# A Nanobody Against an Integron-Associated Effector Binding Domain

A tyrosine on a loop of the target sat where the nanobody's CDR1 and CDR3 met. That target was an integron-associated effector binding protein domain-containing protein.

Target sequence: MANYTIEEKDSFVVLGFGTELKSDYTDYMGINKEKADFWHAVNEDGRLDALKAVATNDYIFIVNEAVNNKMMHYAGVLTDETLPEATRVIQFPKGEYVVVKGEAPTAEELANTVTGIAFGQALQEATDYAYVGGPNAAVVMDQQNGQVYGEMWIPVIKK

Starting nanobody: QVQLVESGGGMVQPGGSLRLSCAASGFTFDNSYDSWVRRAPGKGPEWVSTISYDGSSTSYAESVEGRFTISRDNAKNTLYLQMNSLKPEDTALYYCAKFVPFPGYGVVIYWGQGTQVTVSS

Here is the predicted structure of the unmutated complex.
């Protein structure tokens, strides 16, 4: 049984920079490389620092969203502010979320781990709920003793 | 170029039937699970039904169980929803969705444009 909870959340806004993942839907290695290249770029070119400067907490949001049948991937923070550059405002709905907690040596490994548990197991076990799209996020929350801690948040609706 | 196109919606009286279709293209190997999701006026999305990639497992929302039947024809890359005994509360924009398991911990989601079903006298 996967270790997950159902948590009620108020609506919130994530401000992010994004990219389209263009690999074929069967090419998981290509998709993961596109994600890795994107995060490397936003870290190196100052975009991540710009987001942190307006963030209301220390969380980093790794967001996936289907927009016009494109897989969008975002690096974001919690904030009500905007940046003048090409950022996106990602609205997370008020309601119930499947939440999977985890830890890993890196943020990338954390995100992959909690996302895999959430979509591969926890959603299957949460039989009273359905994921019907909308943004989902791996949330990097803390780093201690060589480990990164965080959660996967998936908005769900009751069947 | 993944594309989903719904058809078969329309206006029907209570007690009537409609069959929705969702034609998929741009998939080279289909291991997706497919769903119908509807959005009634003034409401958020409501899950309706899901079918496994090989058609062996189906599930339905309580509100439609016994009245709606999901099916797929993998040779035609087409998903169907047979809707019988329609009620005014079934009035909604109906979307098909393909949820493609993403090895490495996720799912890729493709949506159609929606087809309108209106049930009124």
């Amino acid at each position: 049984m996967a270790n997950y909870t159902i948590e009620e959340k108020d609506s919130f806004v994530v401000l992010g920079f994004g990219t389209e993942l263009k690999s074929d839907y069967t090419d998981y290695m290509g998709i993961n490389k596109e994600k890795a290249d994107f995060w490397h770029a936003v870290n190196e070119d100052g975009r991540l620092d710009a987001l942190k400067a307006v963030a209301t907490n220390d969380y980093i949001f790794i967001v996936n969203e289907a927009v016009n049948n494109k897989m969008m991937h975002y690096a974001g923070v919690l904030t009500d502010e905007t940046l003048p550059e090409a950022t996106r405002v990602i609205q997370f709905p008020k309601g119930e979320y499947v939440v999977v907690k985890g830890e890993a040596p890196t943020a990338e490994e954390l995100a992959n781990t909690v996302t895999g548990i959430a979509f591969g197991q926890a959603l299957q076990e949460a039989t009273d709920y359905a994921y019907v799209g909308g943004p989902n996020a791996a949330v990097v929350m803390d780093q201690q003793n060589g480990q990164v801690y965080g959660e996967m948040w998936i908005p769900v609706i009751k069947k | 170029q993944v594309q989903l196109v719904e058809s078969g919606g329309g206006m029907v009286q209570p007690g009537g039937s409609l069959r929705l279709s969702c034609a998929a293209s741009g998939f080279t190997f289909d291991n997706s699970y497919d769903s119908w999701v509807r959005r009634a006026p003034g409401k958020g999305p409501e899950w309706v039904s899901t079918i496994s990639y090989d058609g062996s497992s189906t599930s339905y929302a309580e509100s439609v169980e016994g009245r709606f039947t999901i099916s797929r024809d993998n040779a035609k890359n087409t998903l169907y929803l047979q809707m019988n005994s329609l009620k005014p509360e079934d009035t909604a924009l109906y979307y098909c969705a393909k949820f493609v398991p993403f090895p490495g911990y996720g799912v890729v989601i493709y949506w159609g444009q929606g087809t309108q079903v209106t049930v009124s006298s």

The tyrosine was target Y25, with numbering sequential along each chain rather than by an antibody scheme. Every structure here, and every gain, loss or tie, was estimated by computation, not measured. Each candidate carried mutations in the nanobody and was compared with its parent, the best design up to then.

## CDR3, CDR1 and the target's helices

The first candidate changed Y to G at position 105, and predicted binding was sharply reduced. The tyrosine had only grazed target T115 and G116, yet without it the nanobody could not be placed reliably. Those contacts explained little; glycine may have made CDR3 too flexible.

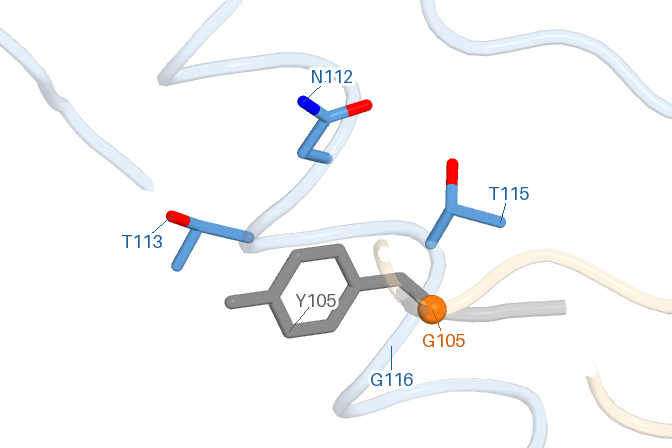
Y to G at position 105, with the old side chain gray, the new residue orange, and target N112, T113, T115 and G116 blue. The close-ups each come from a single predicted structure, whose polar contacts are dashed; the text follows the consensus of the predictions, so the two can differ.

With P to Y at position 103, the candidate scored below the parent. The proline had rested against target Y28, and the mutant's placement was uncertain. Proline's rigid ring may have shaped the loop as well as supplying a contact.

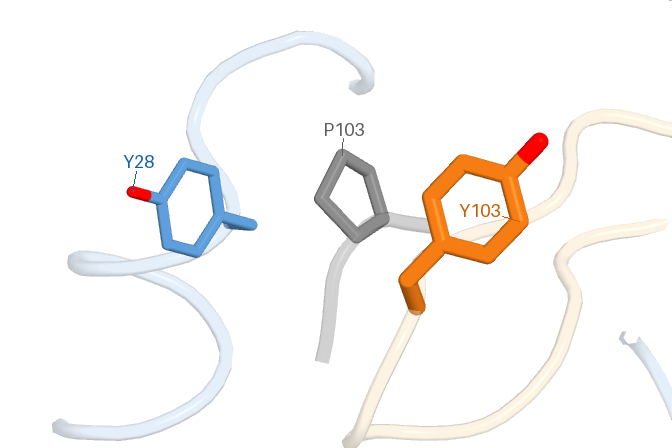
P to Y at position 103 beside target Y28, with the candidate laid onto the parent's pose.

Next came T to N at position 28 with G to S at position 104, and the modelled interaction got weaker. In CDR1, positions 28 and 29 both lost backbone hydrogen bonds to target Y25. The serine in CDR3 merely brushed target N32, K35 and N112, apparently little compensation.

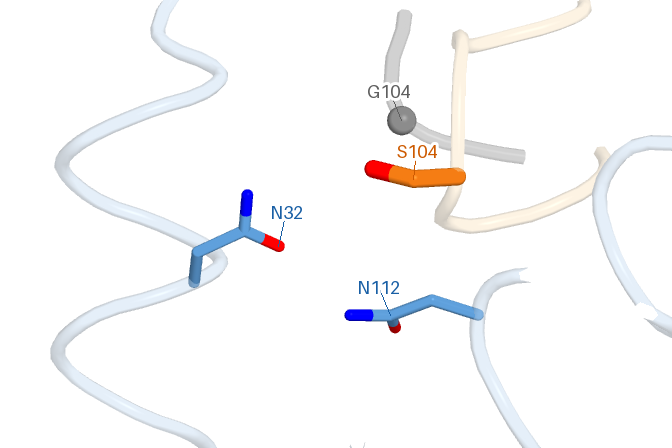
G to S at position 104, near target N32 and N112.

Changing F to E at position 102 made predicted binding far weaker. The ring had lain against target Y28 and I31, and the mutant had no dependable pose. A charge was probably costly to bury against those largely nonpolar side chains.

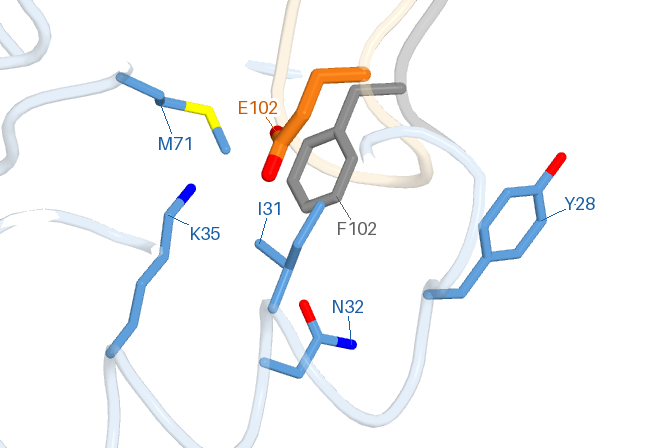
F to E at position 102, among target Y28, I31, N32, K35 and M71.

## The base of CDR3

V to A at position 100, together with Y to N at position 110, scored far below the parent. Both original residues had touched target Y25, and Y110 also met target N69. Shrinking both plausibly removed packing around that tyrosine, though no trustworthy pose emerged to show it.

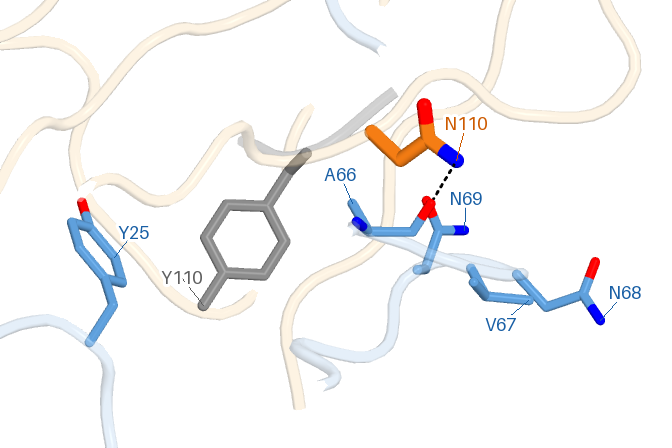
Y to N at position 110, near target Y25, A66 and N69.

F to P at position 99, together with I to V at position 109, greatly improved predicted binding. Both old side chains had leaned on target Y131. The proline made no lasting contact, while the smaller valine lay along target Y131, V132 and G133.

The whole nanobody shifted. Its F102 left target Y28 for N64 and M71, and its V2 reached target N69, although W111 lost a hydrogen bond there. Less bulk may have allowed a better seating, but neither mutation could be credited alone. This candidate became the parent.

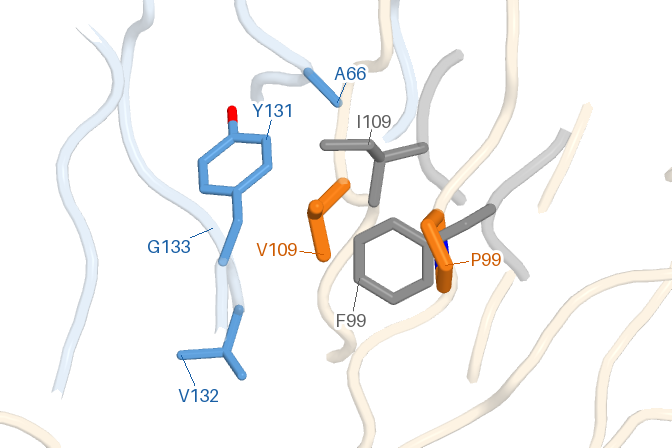
F to P at position 99 and I to V at position 109, with target A66, Y131, V132 and G133.

## The middle of CDR3

A candidate with G to N at position 106 and V to F at position 107 was predicted to bind more weakly. The asparagine settled against target T115 and F119, which glycine had hardly reached. The phenylalanine kept valine's contacts with target F119 and N136 and added L123 and Y131, while the nanobody's V2 left target N69. Extra local contact did not guarantee a better fit.

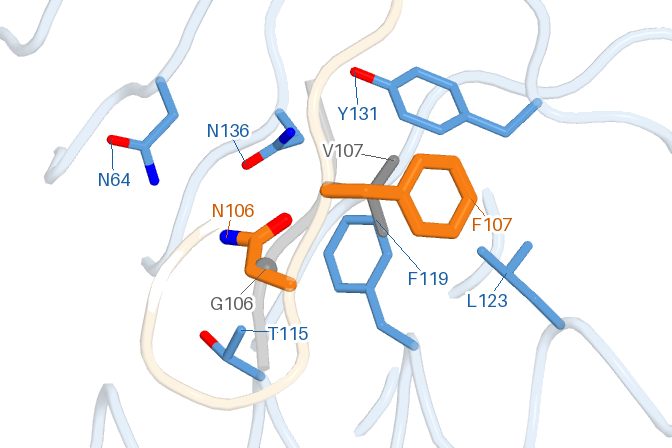
G to N at position 106 and V to F at position 107, with target T115, F119, L123, Y131 and N136.

Pairing F to I at position 27 with F to S at position 102 reduced predicted binding. Isoleucine preserved the contact with target Y25, but serine gave up the packing against target N64 and M71, making it the likelier cause.

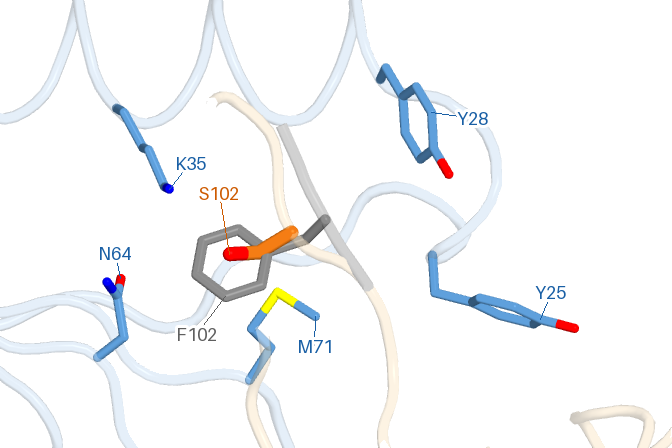
F to S at position 102, near target K35, N64 and M71.

## Around target Y25

After V to K at position 100, the modelled interaction got much weaker. Valine had nestled against target Y25; with lysine, the binding mode was unresolved. The spot probably could not accommodate a long, charged side chain.

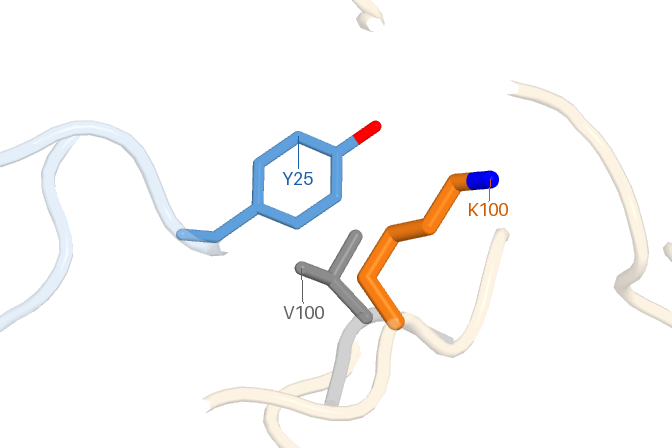
V to K at position 100, beside target Y25.

F to V at position 102 left predicted binding essentially unchanged, and the parent was kept. The pose moved, with valine meeting target Y25 instead of N64 and M71. The nanobody gained a backbone hydrogen bond to target K35 and lost one to N136, apparently an even trade.

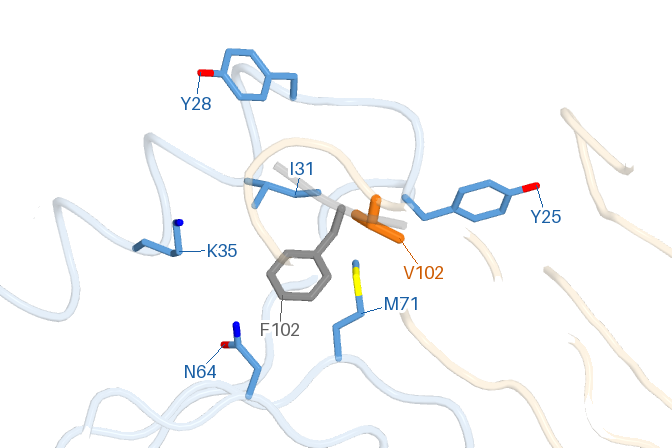
F to V at position 102, with target Y25, K35, N64 and M71.

T to I at position 28 scored far below the parent. Isoleucine kept the backbone hydrogen bond to target Y25 and pressed against Y25 and T26, but lost threonine's hydrogen bond to target D24. Nonpolar contact seemed a poor substitute for a hydroxyl beside that carboxylate.

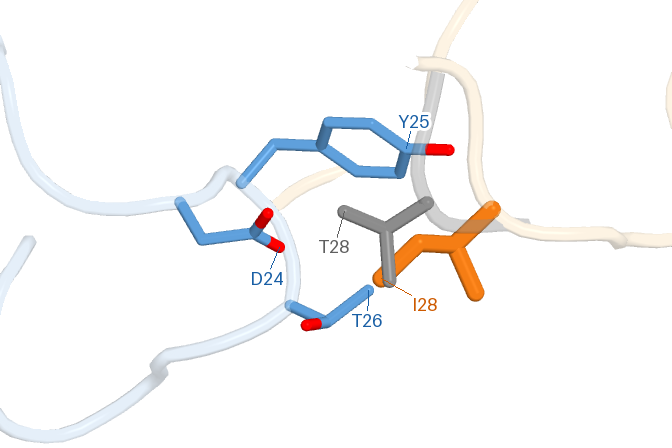
T to I at position 28, beside target D24, Y25 and T26.

## The crest of CDR3

Combining V to L at position 100 with Y to D at position 105 gave weaker predicted binding. Leucine did not maintain valine's contact with target Y25. Aspartate lost tyrosine's packing against target G116 and only skimmed T115 and F119. Either loss could have been responsible.

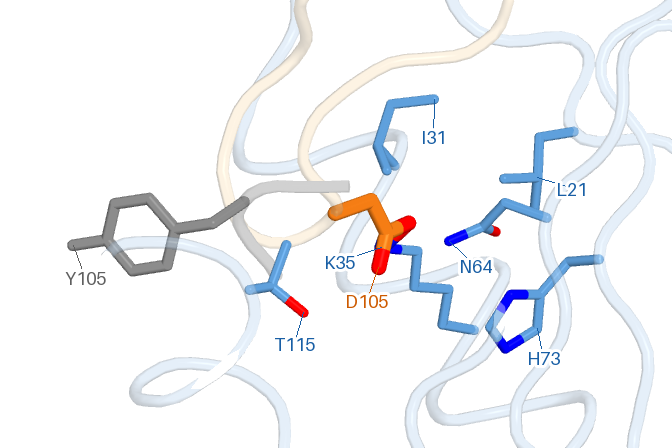
Y to D at position 105, with the parent laid onto the new pose, near target K35, N64 and T115.

G to N at position 106, on its own, made the modelled interaction stronger. Where glycine had scarcely touched, asparagine fitted against target N64, T115 and F119 and hydrogen-bonded to target N136. Its amide seemed well suited to this partly polar space. The result also pointed to phenylalanine at position 107 as the burden in the earlier pair. This candidate became the parent.

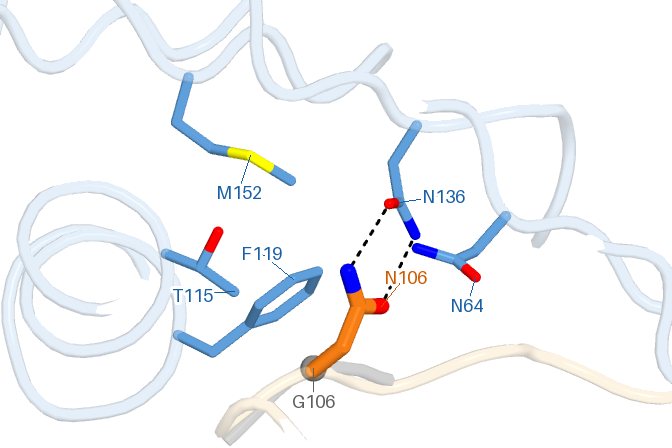
G to N at position 106, among target N64, T115, F119, N136 and M152.

With F to S at position 29 and P to W at position 103, predicted binding was reduced. Serine retained the backbone bond to target Y25 but lost contact with T26. Tryptophan stayed on target Y28 and hydrogen-bonded to N32, yet gave up proline's contact with target I31 and the backbone bond to K35. The losses presumably outweighed the gains.

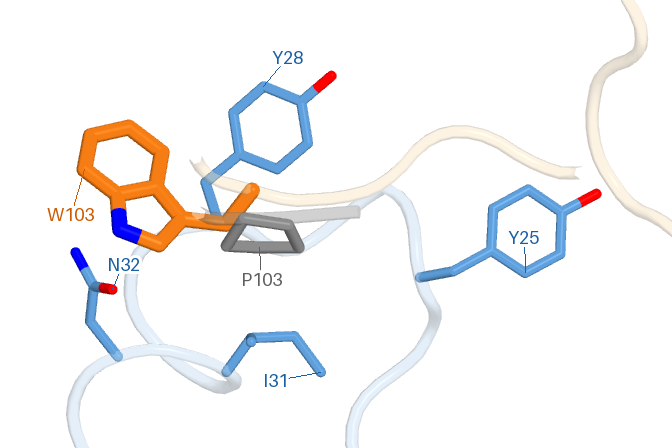
P to W at position 103, near target Y25, Y28, I31 and N32.

P to E at position 101, with Y to F at position 105, scored about level with the parent, which was retained. Position 101 hardly met target Y25 in either form. Phenylalanine stayed against target G116, though no longer T115, suggesting that the hydroxyl was dispensable.

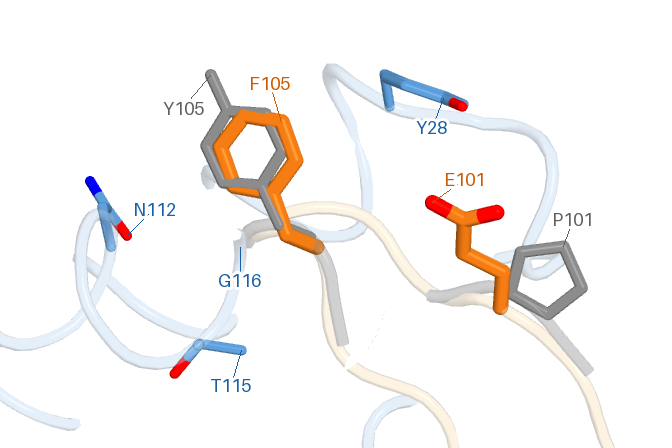
P to E at position 101 and Y to F at position 105, with target Y28, N112, T115 and G116.

## The whole interface

The best design carried F to P at position 99, G to N at position 106 and I to V at position 109. Its interface was modelled with confidence, and it was predicted to bind much more tightly than the start.

Final nanobody: QVQLVESGGGMVQPGGSLRLSCAASGFTFDNSYDSWVRRAPGKGPEWVSTISYDGSSTSYAESVEGRFTISRDNAKNTLYLQMNSLKPEDTALYYCAKPVPFPGYNVVVYWGQGTQVTVSS

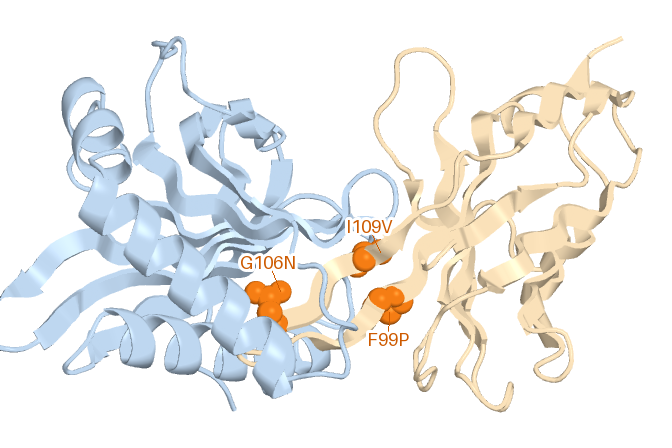
The final complex, with the target pale blue, the nanobody pale orange, and side chains that differ from the start as orange spheres.

Around target Y25, the predictions favored backbone hydrogen bonds from CDR1, a threonine at position 28 to reach target D24, and a compact valine at position 100. Near target Y131, they favored proline at 99 and valine at 109 as a pair. Beside target F119 and N136, they preferred a hydrogen-bonding asparagine at 106 followed by valine. The rest of CDR3 did best with a hydrophobic residue at 102, proline at 103 and an aromatic ring at 105.

The changes to avoid, by these predictions, were lysine at 100, glutamate and probably serine at 102, large aromatics at 103 or 107, glycine at 105, and loss of the hydroxyl at 28.